The target is an AraC family transcriptional regulator from Marinobacter, and the sequence shown may be one domain of it. The binder is a nanobody. Residues are numbered sequentially along each chain.

Target sequence: MYPVLLLIILLAVSGPGYGQSAESVAGAAGLDADIASLEAEVAQLGQSVFSLEEELLHPADTRVEIFVSLPGRSALAPDSLVLHIDGQPVSSHLYSLRERTALQEGGVQRIYIGNLALGSHQLQASLTAQAANDRFVRHDTTFTFRKRRGETRLKLLLDAPAPAHEPVITLRELK

Starting nanobody: QVQLVESGGGLVQPGRSLRLSCAASGYTGSIFYMAWYRQAPGKQRELVASIFSNGVTYYADSVKGRFTISRDNGKNTVYLQMNSLKPEDTAVYYCNVEPPRYWGQGTQVTVSS

The two are predicted to dock like this:
Amino acid sequence: MYPVLLLIILLAVSGPGYGQSAESVAGAAGLDADIASLEAEVAQLGQSVFSLEEELLHPADTRVEIFVSLPGRSALAPDSLVLHIDGQPVSSHLYSLRERTALQEGGVQRIYIGNLALGSHQLQASLTAQAANDRFVRHDTTFTFRKRRGETRLKLLLDAPAPAHEPVITLRELK
Amino acid sequence: QVQLVESGGGLVQPGRSLRLSCAASGYTGSIFYMAWYRQAPGKQRELVASIFSNGVTYYADSVKGRFTISRDNGKNTVYLQMNSLKPEDTAVYYCNVEPPRYWGQGTQVTVSS
């Protein structure tokens, strides 16, 4: 991910030579408004550049994105999630308290973006987590999915539903 | 603490075989992912072969048909049978297990006449 360019222009002084004159409060207010407008334009350009860079790095025609979420108000507290596609490691993520809280409150995480050849692929996943009954649980699973031309967005739903608190990972394709 | 100990590397002539092994001592529970990577001088580390807890295997195209990965879950040990070795197989071979990601110190394999 490339850094966003922040351009700050400080305008001071008019006049020939080395002399400087103080700008009035009204002139300083107008300069502050121009700076704020430029900062807004730089922020908008930064978003556009980020979108173009992502398109260049991950062309949409073969792009695969994988998201993670918890269903409803799950009390599952993910500890780690390891992902492999066709035997290649694509993510090894350790969850912070902040991230667990965000997921439990309905947040969605993008854990992978990349490009895959057209055809069938396997996604291998290993979840470690603390379930609502304070037990640490682990679930290893393999999914098969098909990569078609165009963007492919997949969601991993992580759960350990009561009363058994057995871990379940479900894979869904997002439209 | 988890320690990965590779063994079985060495110097061999082209066309010969080697068998690498790696024991993951101190690992608690079953290992999801075990793999062999290799790194030749001046090159990036690359995946050679991997095996998952359900027995599914994957191989790099350059080694398919010549190399076989296997595991002994009772010993938390992964093996790489390397047949029909070629000079381009010369590299340091690293054992890898997950989760979390652990690496061995590597074992040298040299294939030359």

Every structure and every outcome described here is computed by a structure prediction model; none has been measured in an assay.

The F52Y/R101L variant is set against the starting nanobody, and its predicted binding to the target is superior. Position 52 is in CDR2, where F52 lies against H84, G87 and Q124 of the target. Y52 keeps all three contacts and adds hydrogen bonds to H84 and Q124. Position 101, in CDR3, makes only a marginal contact with the target's P89, as arginine or as leucine. Nearby, the binder's F32 now also reaches H84, and its Y33 reaches P89. A likely reason for the gain is that tyrosine keeps the aromatic ring while its hydroxyl suits two polar neighbors, though the edits came together and R101L cannot be ruled out as a contributor. Both are carried forward, and this variant becomes the current lead.

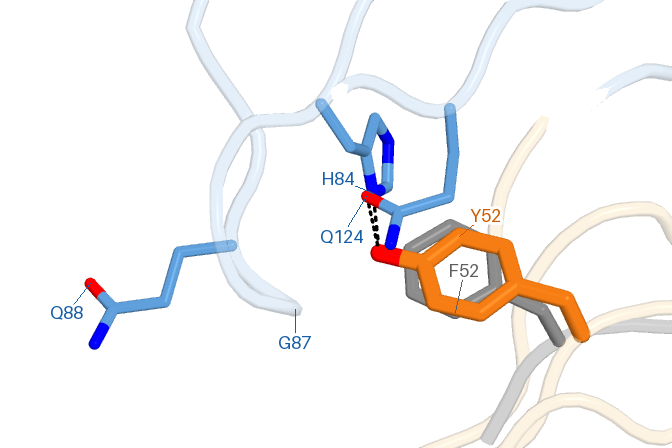
Close-up of F52Y, with the old side chain in gray, the new one in orange and the target's H84, G87, Q88 and Q124 in blue. Only one of the repeated predictions is pictured each time, with dashes for its possible hydrogen bonds; a bond that most other predictions lack is treated as absent in the text.

As long as Y58F is included, the binder is predicted to outbind the current lead. Position 58 is also in CDR2. In the current lead, Y58 rests against D86 and G87, in a loop of the target. F58 keeps that contact and extends it to Q122 and Q124 on a neighboring strand. The edit removes a hydroxyl and leaves the ring, so the gain probably reflects broader contact by a side chain with no polar group to satisfy. F58 joins Y52 and L101 in the current lead.

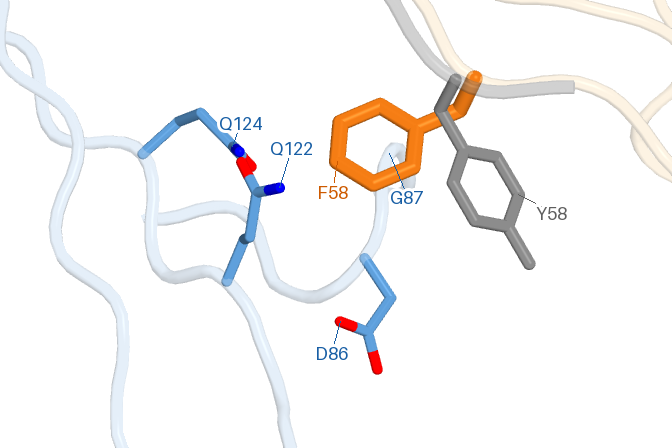
Close-up of Y58F beside the target's D86, G87, Q122 and Q124.

Should E98D be adopted, the target is predicted to be held more tightly. Position 98 is in CDR3. E98 hydrogen-bonds to the target's H84 and also lies against V82. D98 keeps the hydrogen bond and settles against H84 itself, while the binder's neighboring P99 takes over the contact with V82. Aspartate carries the same negative charge on a shorter side chain, which may fit more closely beside the histidine. D98 is carried forward, so the current lead now holds Y52, F58, D98 and L101.

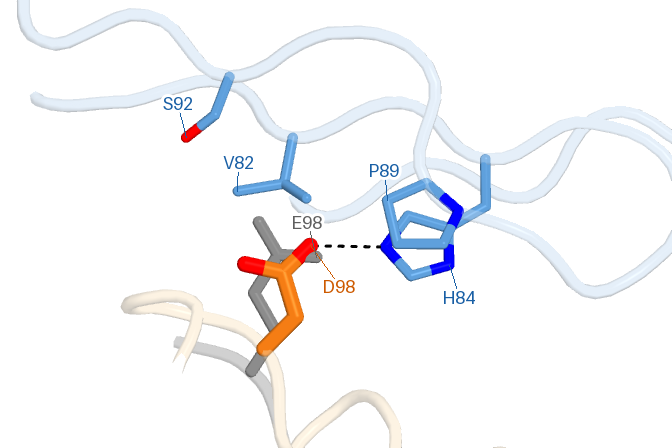
Close-up of E98D beside the target's V82, H84, P89 and S92.

The P99F variant is set against the current lead, and its predicted binding to the target is far inferior. P99 sits in CDR3 and covers V82 of the target. F99 leaves V82 and lies against P89 instead. The disturbance spreads within the binder: F32 loses its contact with V82, and Y33 loses G87 and P89. Phenylalanine is much bulkier than proline, so it probably cannot fit here without displacing its neighbors. The current lead keeps P99.

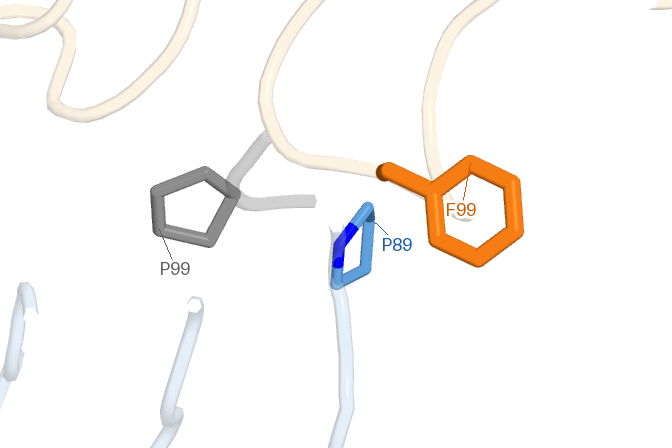
Close-up of P99F near the target's P89, with the old binder laid onto the new pose.

As long as Y27R/S30P is included, the binder is predicted to track the current lead closely. Both positions are in CDR1. Residue 27 has no steady contact with the target, either as tyrosine or as arginine. S30 bonds to the target's R138 through both its backbone and its side chain; P30 keeps only the backbone hydrogen bond. The side-chain bond therefore seems to add little, although a small loss at one position could be hidden by a small gain at the other. Neither edit is carried forward.

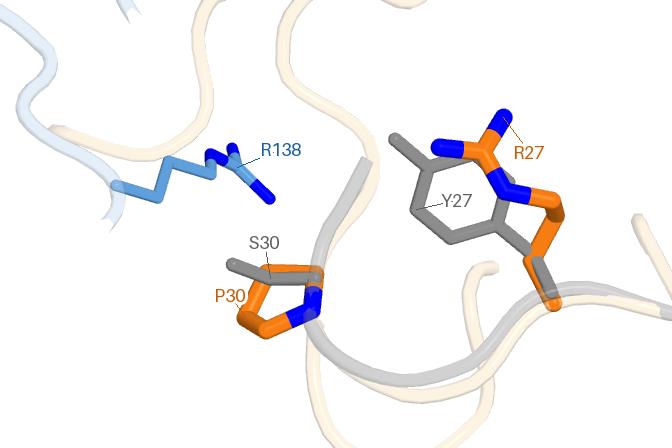
Close-up of S30P and Y27R near the target's R138.

Should S30D/Y52R be adopted, the target is predicted to be held far more weakly. In the current lead, S30 bonds to R138, and Y52 both touches and hydrogen-bonds to H84 and Q124 while also lying against G87. With the two edits in place, the model no longer settles on a reliable placement for the binder, so no new contacts can be read. An aspartate near R138 might have been expected to help by charge. Arginine at 52 gives up the aromatic ring, which is a plausible source of the loss, but the pair does not show which edit is responsible. The current lead stands.

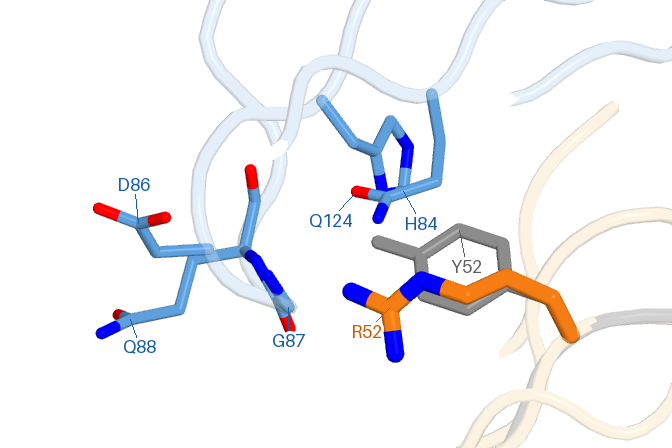
Close-up of Y52R, laid onto the earlier design's pose, with the target's H84, D86, G87, Q88 and Q124.

The F32W/F58E variant is set against the current lead, and its predicted binding to the target is far inferior. F32, in CDR1, has the widest reach of any residue in the binder, touching V82, H84, Q124, A125, S126 and D140 across several target strands. F58 covers D86, G87, Q122 and Q124. Once both are changed, the predicted binding mode is lost. Glutamate would bring a negative charge close to the target's D86, and tryptophan is larger than the phenylalanine it replaces; either could do harm, and the two are not separated here. F32 and F58 both stay.

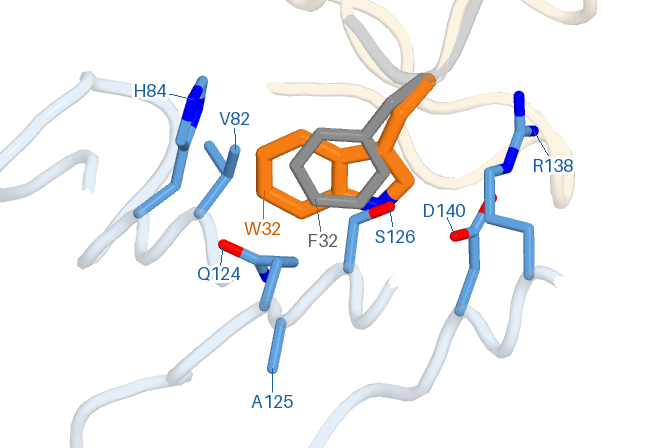
Close-up of F32W, laid onto the earlier design's pose, with the target's V82, H84, Q124, A125, S126, R138 and D140.

As long as Y27W is included, the binder is predicted to keep pace with the current lead, neither gaining nor losing noticeably. Y27 has no steady contact with the target, and W27 finds none. Exchanging one large aromatic residue for another seems to matter little where the side chain does not meet the target. The current lead is unchanged and keeps Y27.

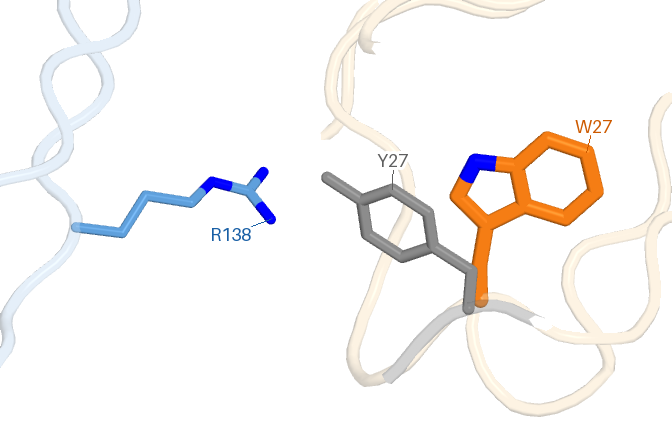
Close-up of Y27W, with the target's R138.

Should S53Y be adopted, the target is predicted to be held about equally tightly. S53, in CDR2, hydrogen-bonds to the target's D140. Y53 gives up that bond and makes only marginal contact with R138 and D140, and the neighboring N54 of the binder loses its own hydrogen bond to T142. Two polar contacts disappear with no visible cost, and the remaining contacts do not explain why. These bonds may simply contribute little at this edge of the interface. S53 is retained.

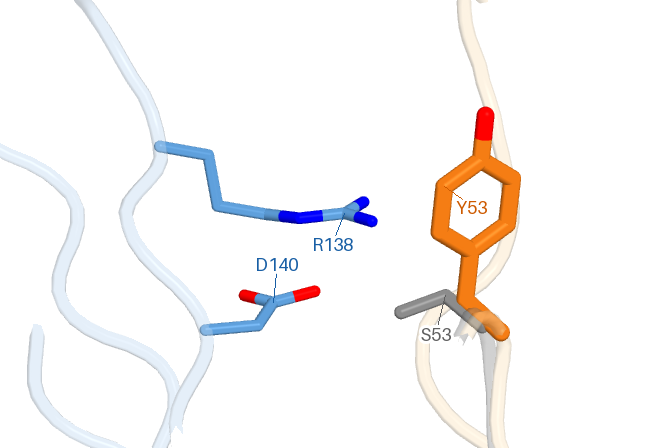
Close-up of S53Y beside the target's R138 and D140.

The Y52L/F58Y variant is set against the current lead, and its predicted binding to the target is far inferior. Here Y52 gives up its ring and hydroxyl for a leucine, while position 58 returns to the tyrosine of the starting nanobody. The model finds no dependable arrangement for the pair, so their new contacts are unknown. Y58 was compatible with a predicted complex earlier, when residue 52 was aromatic, which makes the loss of the ring at 52 the likelier problem. That remains an inference, since the edits came together. Y52 and F58 remain in the current lead.

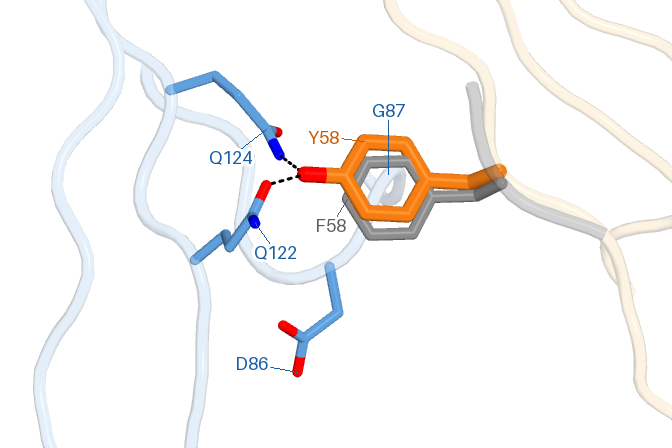
Close-up of F58Y beside the target's D86, G87, Q122 and Q124.

As long as Y33F is included, the binder is predicted to underperform the current lead. Y33, in CDR1, touches H84, G87 and P89 of the target, and its side chain hydrogen-bonds to the backbone of G87. F33 keeps only the contact with H84. The two residues differ by a single hydroxyl, so the lost hydrogen bond probably accounts for much of the decline, with the narrower contact adding to it. The current lead keeps Y33.

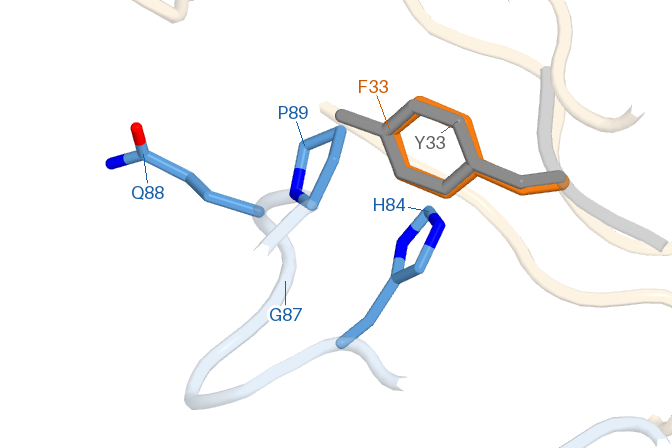
Close-up of Y33F beside the target's H84, G87, Q88 and P89.

Should Y52V be adopted, the target is predicted to be held far more weakly. This edit stands alone, so the result belongs to position 52. Y52 lies against H84, G87 and Q124 and hydrogen-bonds to the first and last of these. With V52, the predicted complex loses its definition. Valine is small and has neither a ring nor a polar group, so it probably cannot replace either kind of contact. Y52 is kept.

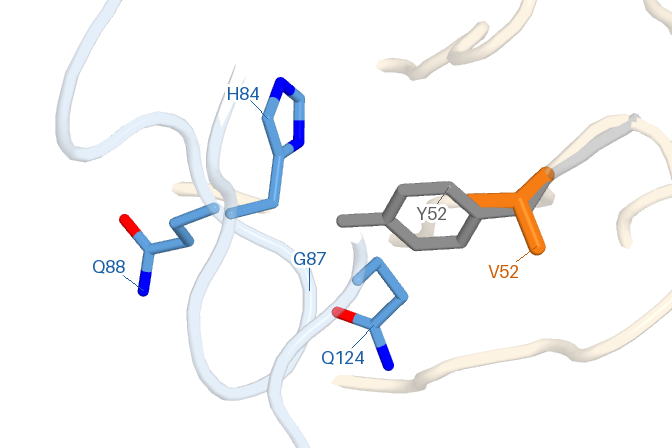
Close-up of Y52V, laid onto the earlier design's pose, with the target's H84, G87, Q88 and Q124.

The F32P variant is set against the current lead, and its predicted binding to the target is far inferior. F32 spans V82, H84, Q124, A125, S126 and D140. With proline there, no trustworthy placement emerges. Proline is smaller, lacks the aromatic ring and restricts the backbone of the loop that carries it, so both the broad contact and the shape of CDR1 may suffer. F32 stays in the current lead.

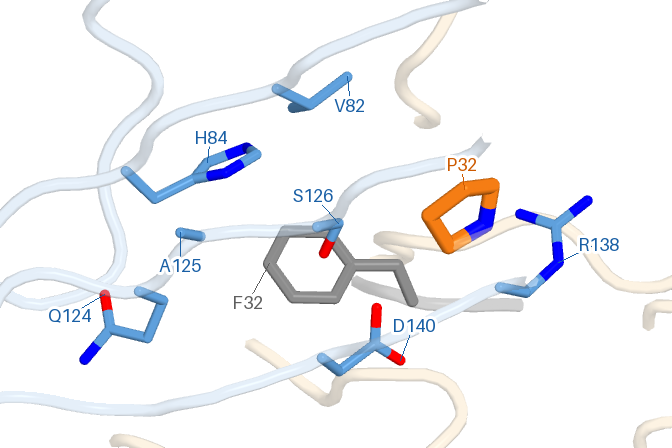
Close-up of F32P, with the target's V82, H84, Q124, A125, S126, R138 and D140.

As long as V56I is included, the binder is predicted to perform on a par with the current lead. V56, in CDR2, sits at the margin of the interface, grazing Q122, Q124 and T142. I56 makes a firmer contact with T142. The extra bulk is slight and its neighbors are largely polar, which may be why the added contact brings no evident gain. V56 remains.

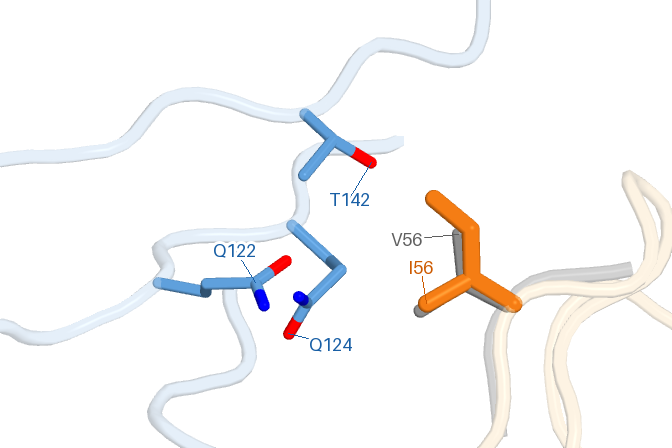
Close-up of V56I beside the target's Q122, Q124 and T142.

Should F58L/D98S be adopted, the target is predicted to be held far more weakly. F58 covers D86, G87, Q122 and Q124, while D98 touches and hydrogen-bonds to H84. The double variant yields no settled binding mode. Leucine is greasy but lacks a ring, and serine is polar but lacks aspartate's negative charge, so each edit removes a feature that the current lead uses. How much each contributes cannot be told from the pair. F58 and D98 both stay.

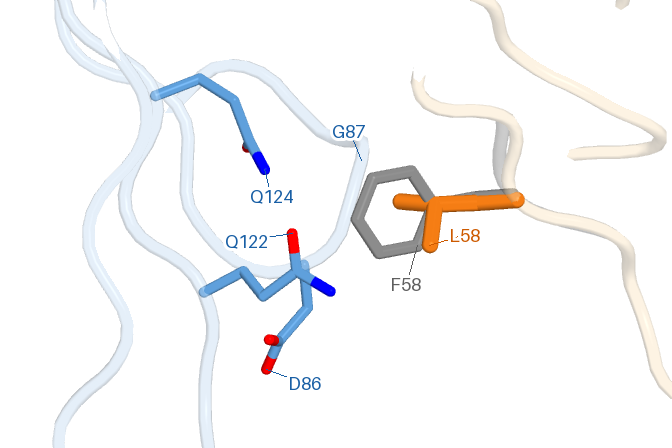
Close-up of F58L, laid onto the earlier design's pose, with the target's D86, G87, Q122 and Q124.

The Y52K/D98E variant is set against the current lead, and its predicted binding to the target is far inferior. Residue 98 returns to the starting glutamate, which hydrogen-bonded to H84 in the earlier complexes, while Y52 becomes a flexible, positively charged lysine. The pair leaves the model without a convincing complex. Because E98 was tolerated beside an aromatic residue at 52, the missing ring is again the likelier cause, though this variant does not isolate it. The current lead is unchanged.

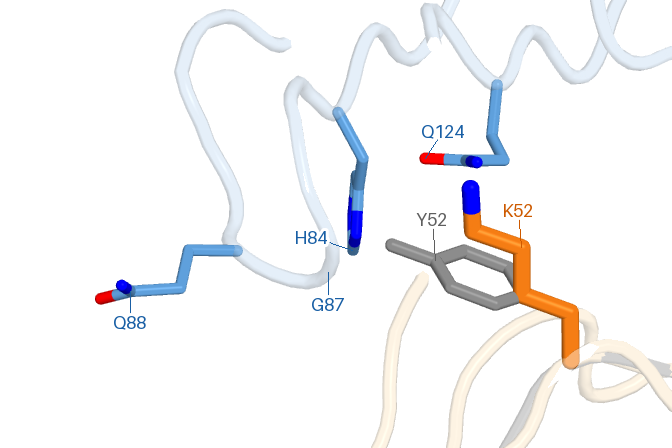
Close-up of Y52K, laid onto the earlier design's pose, with the target's H84, G87, Q88 and Q124.

As long as Y52N/S53Y is included, the binder is predicted to underperform the current lead by a wide margin. The nanobody adopts a different pose, in which N52 only grazes D86 and Y53 has no steady contact with the target. S53Y alone made little difference, so the loss points to Y52N. Asparagine is polar but small and has no ring, which suggests that polarity alone does not meet the need at this position. Y52 and S53 are retained.

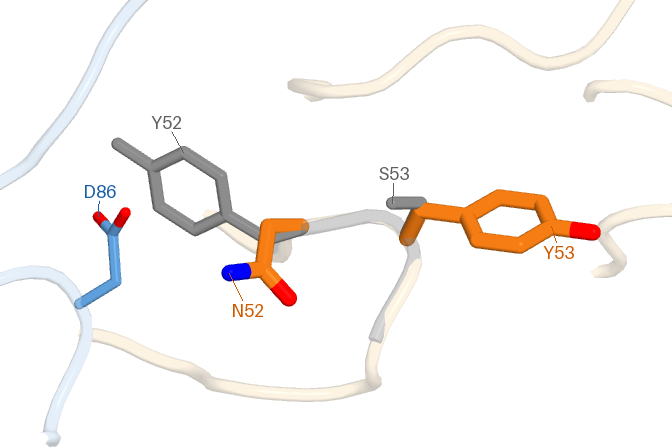
Close-up of Y52N and S53Y near the target's D86, with the old binder laid onto the new pose.

The overall best is therefore the variant that carries F52Y, Y58F, E98D and R101L. Its predicted binding is far superior to that of the starting nanobody, and its modelled interface is well defined.

Best nanobody: QVQLVESGGGLVQPGRSLRLSCAASGYTGSIFYMAWYRQAPGKQRELVASIYSNGVTFYADSVKGRFTISRDNGKNTVYLQMNSLKPEDTAVYYCNVDPPLYWGQGTQVTVSS

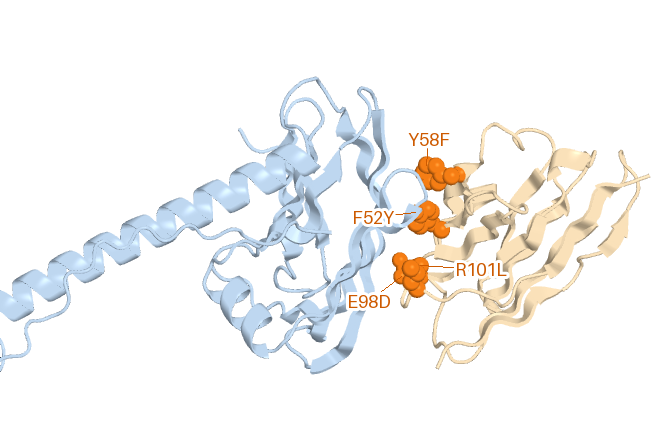
The whole final complex, with the target in pale blue, the binder in pale orange and the side chains that differ from the start as orange spheres.

What this target wants, as far as the predictions show, is a nanobody that places aromatic side chains around H84, G87 and Q124 and supports them with a few well-chosen polar groups. Position 52 is the clearest case. The predictions favor tyrosine, which combines a ring with hydrogen bonds to H84 and Q124. Phenylalanine supports a complex, whereas valine alone is enough to lose it, and leucine, asparagine, lysine and arginine all appear in variants that fare far worse.

Position 32 favors phenylalanine for its broad contact across the strands. Proline fails there by itself; tryptophan is doubtful, having been tried only alongside F58E. Position 33 favors tyrosine, whose hydroxyl appears to earn its place through the backbone of G87. Position 58 favors the opposite choice, phenylalanine over tyrosine, so a hydroxyl is worth having only where it finds a partner. Glutamate and leucine at 58 are poor prospects, though each was tested with a second edit.

In CDR3, position 98 favors a short acidic side chain beside H84, with aspartate ahead of glutamate and serine unproven. Position 99 favors compact proline against V82, and a bulky phenylalanine is best avoided. The rim is more forgiving: tyrosine at 53 and isoleucine at 56 change little, and position 27 tolerates tryptophan. Arginine at 27 and proline at 30 are also tolerated as a pair, while aspartate at 30 remains unresolved. The predictions therefore favor protecting the aromatic center and the acidic residue beside H84, and using the rim for changes made for other reasons.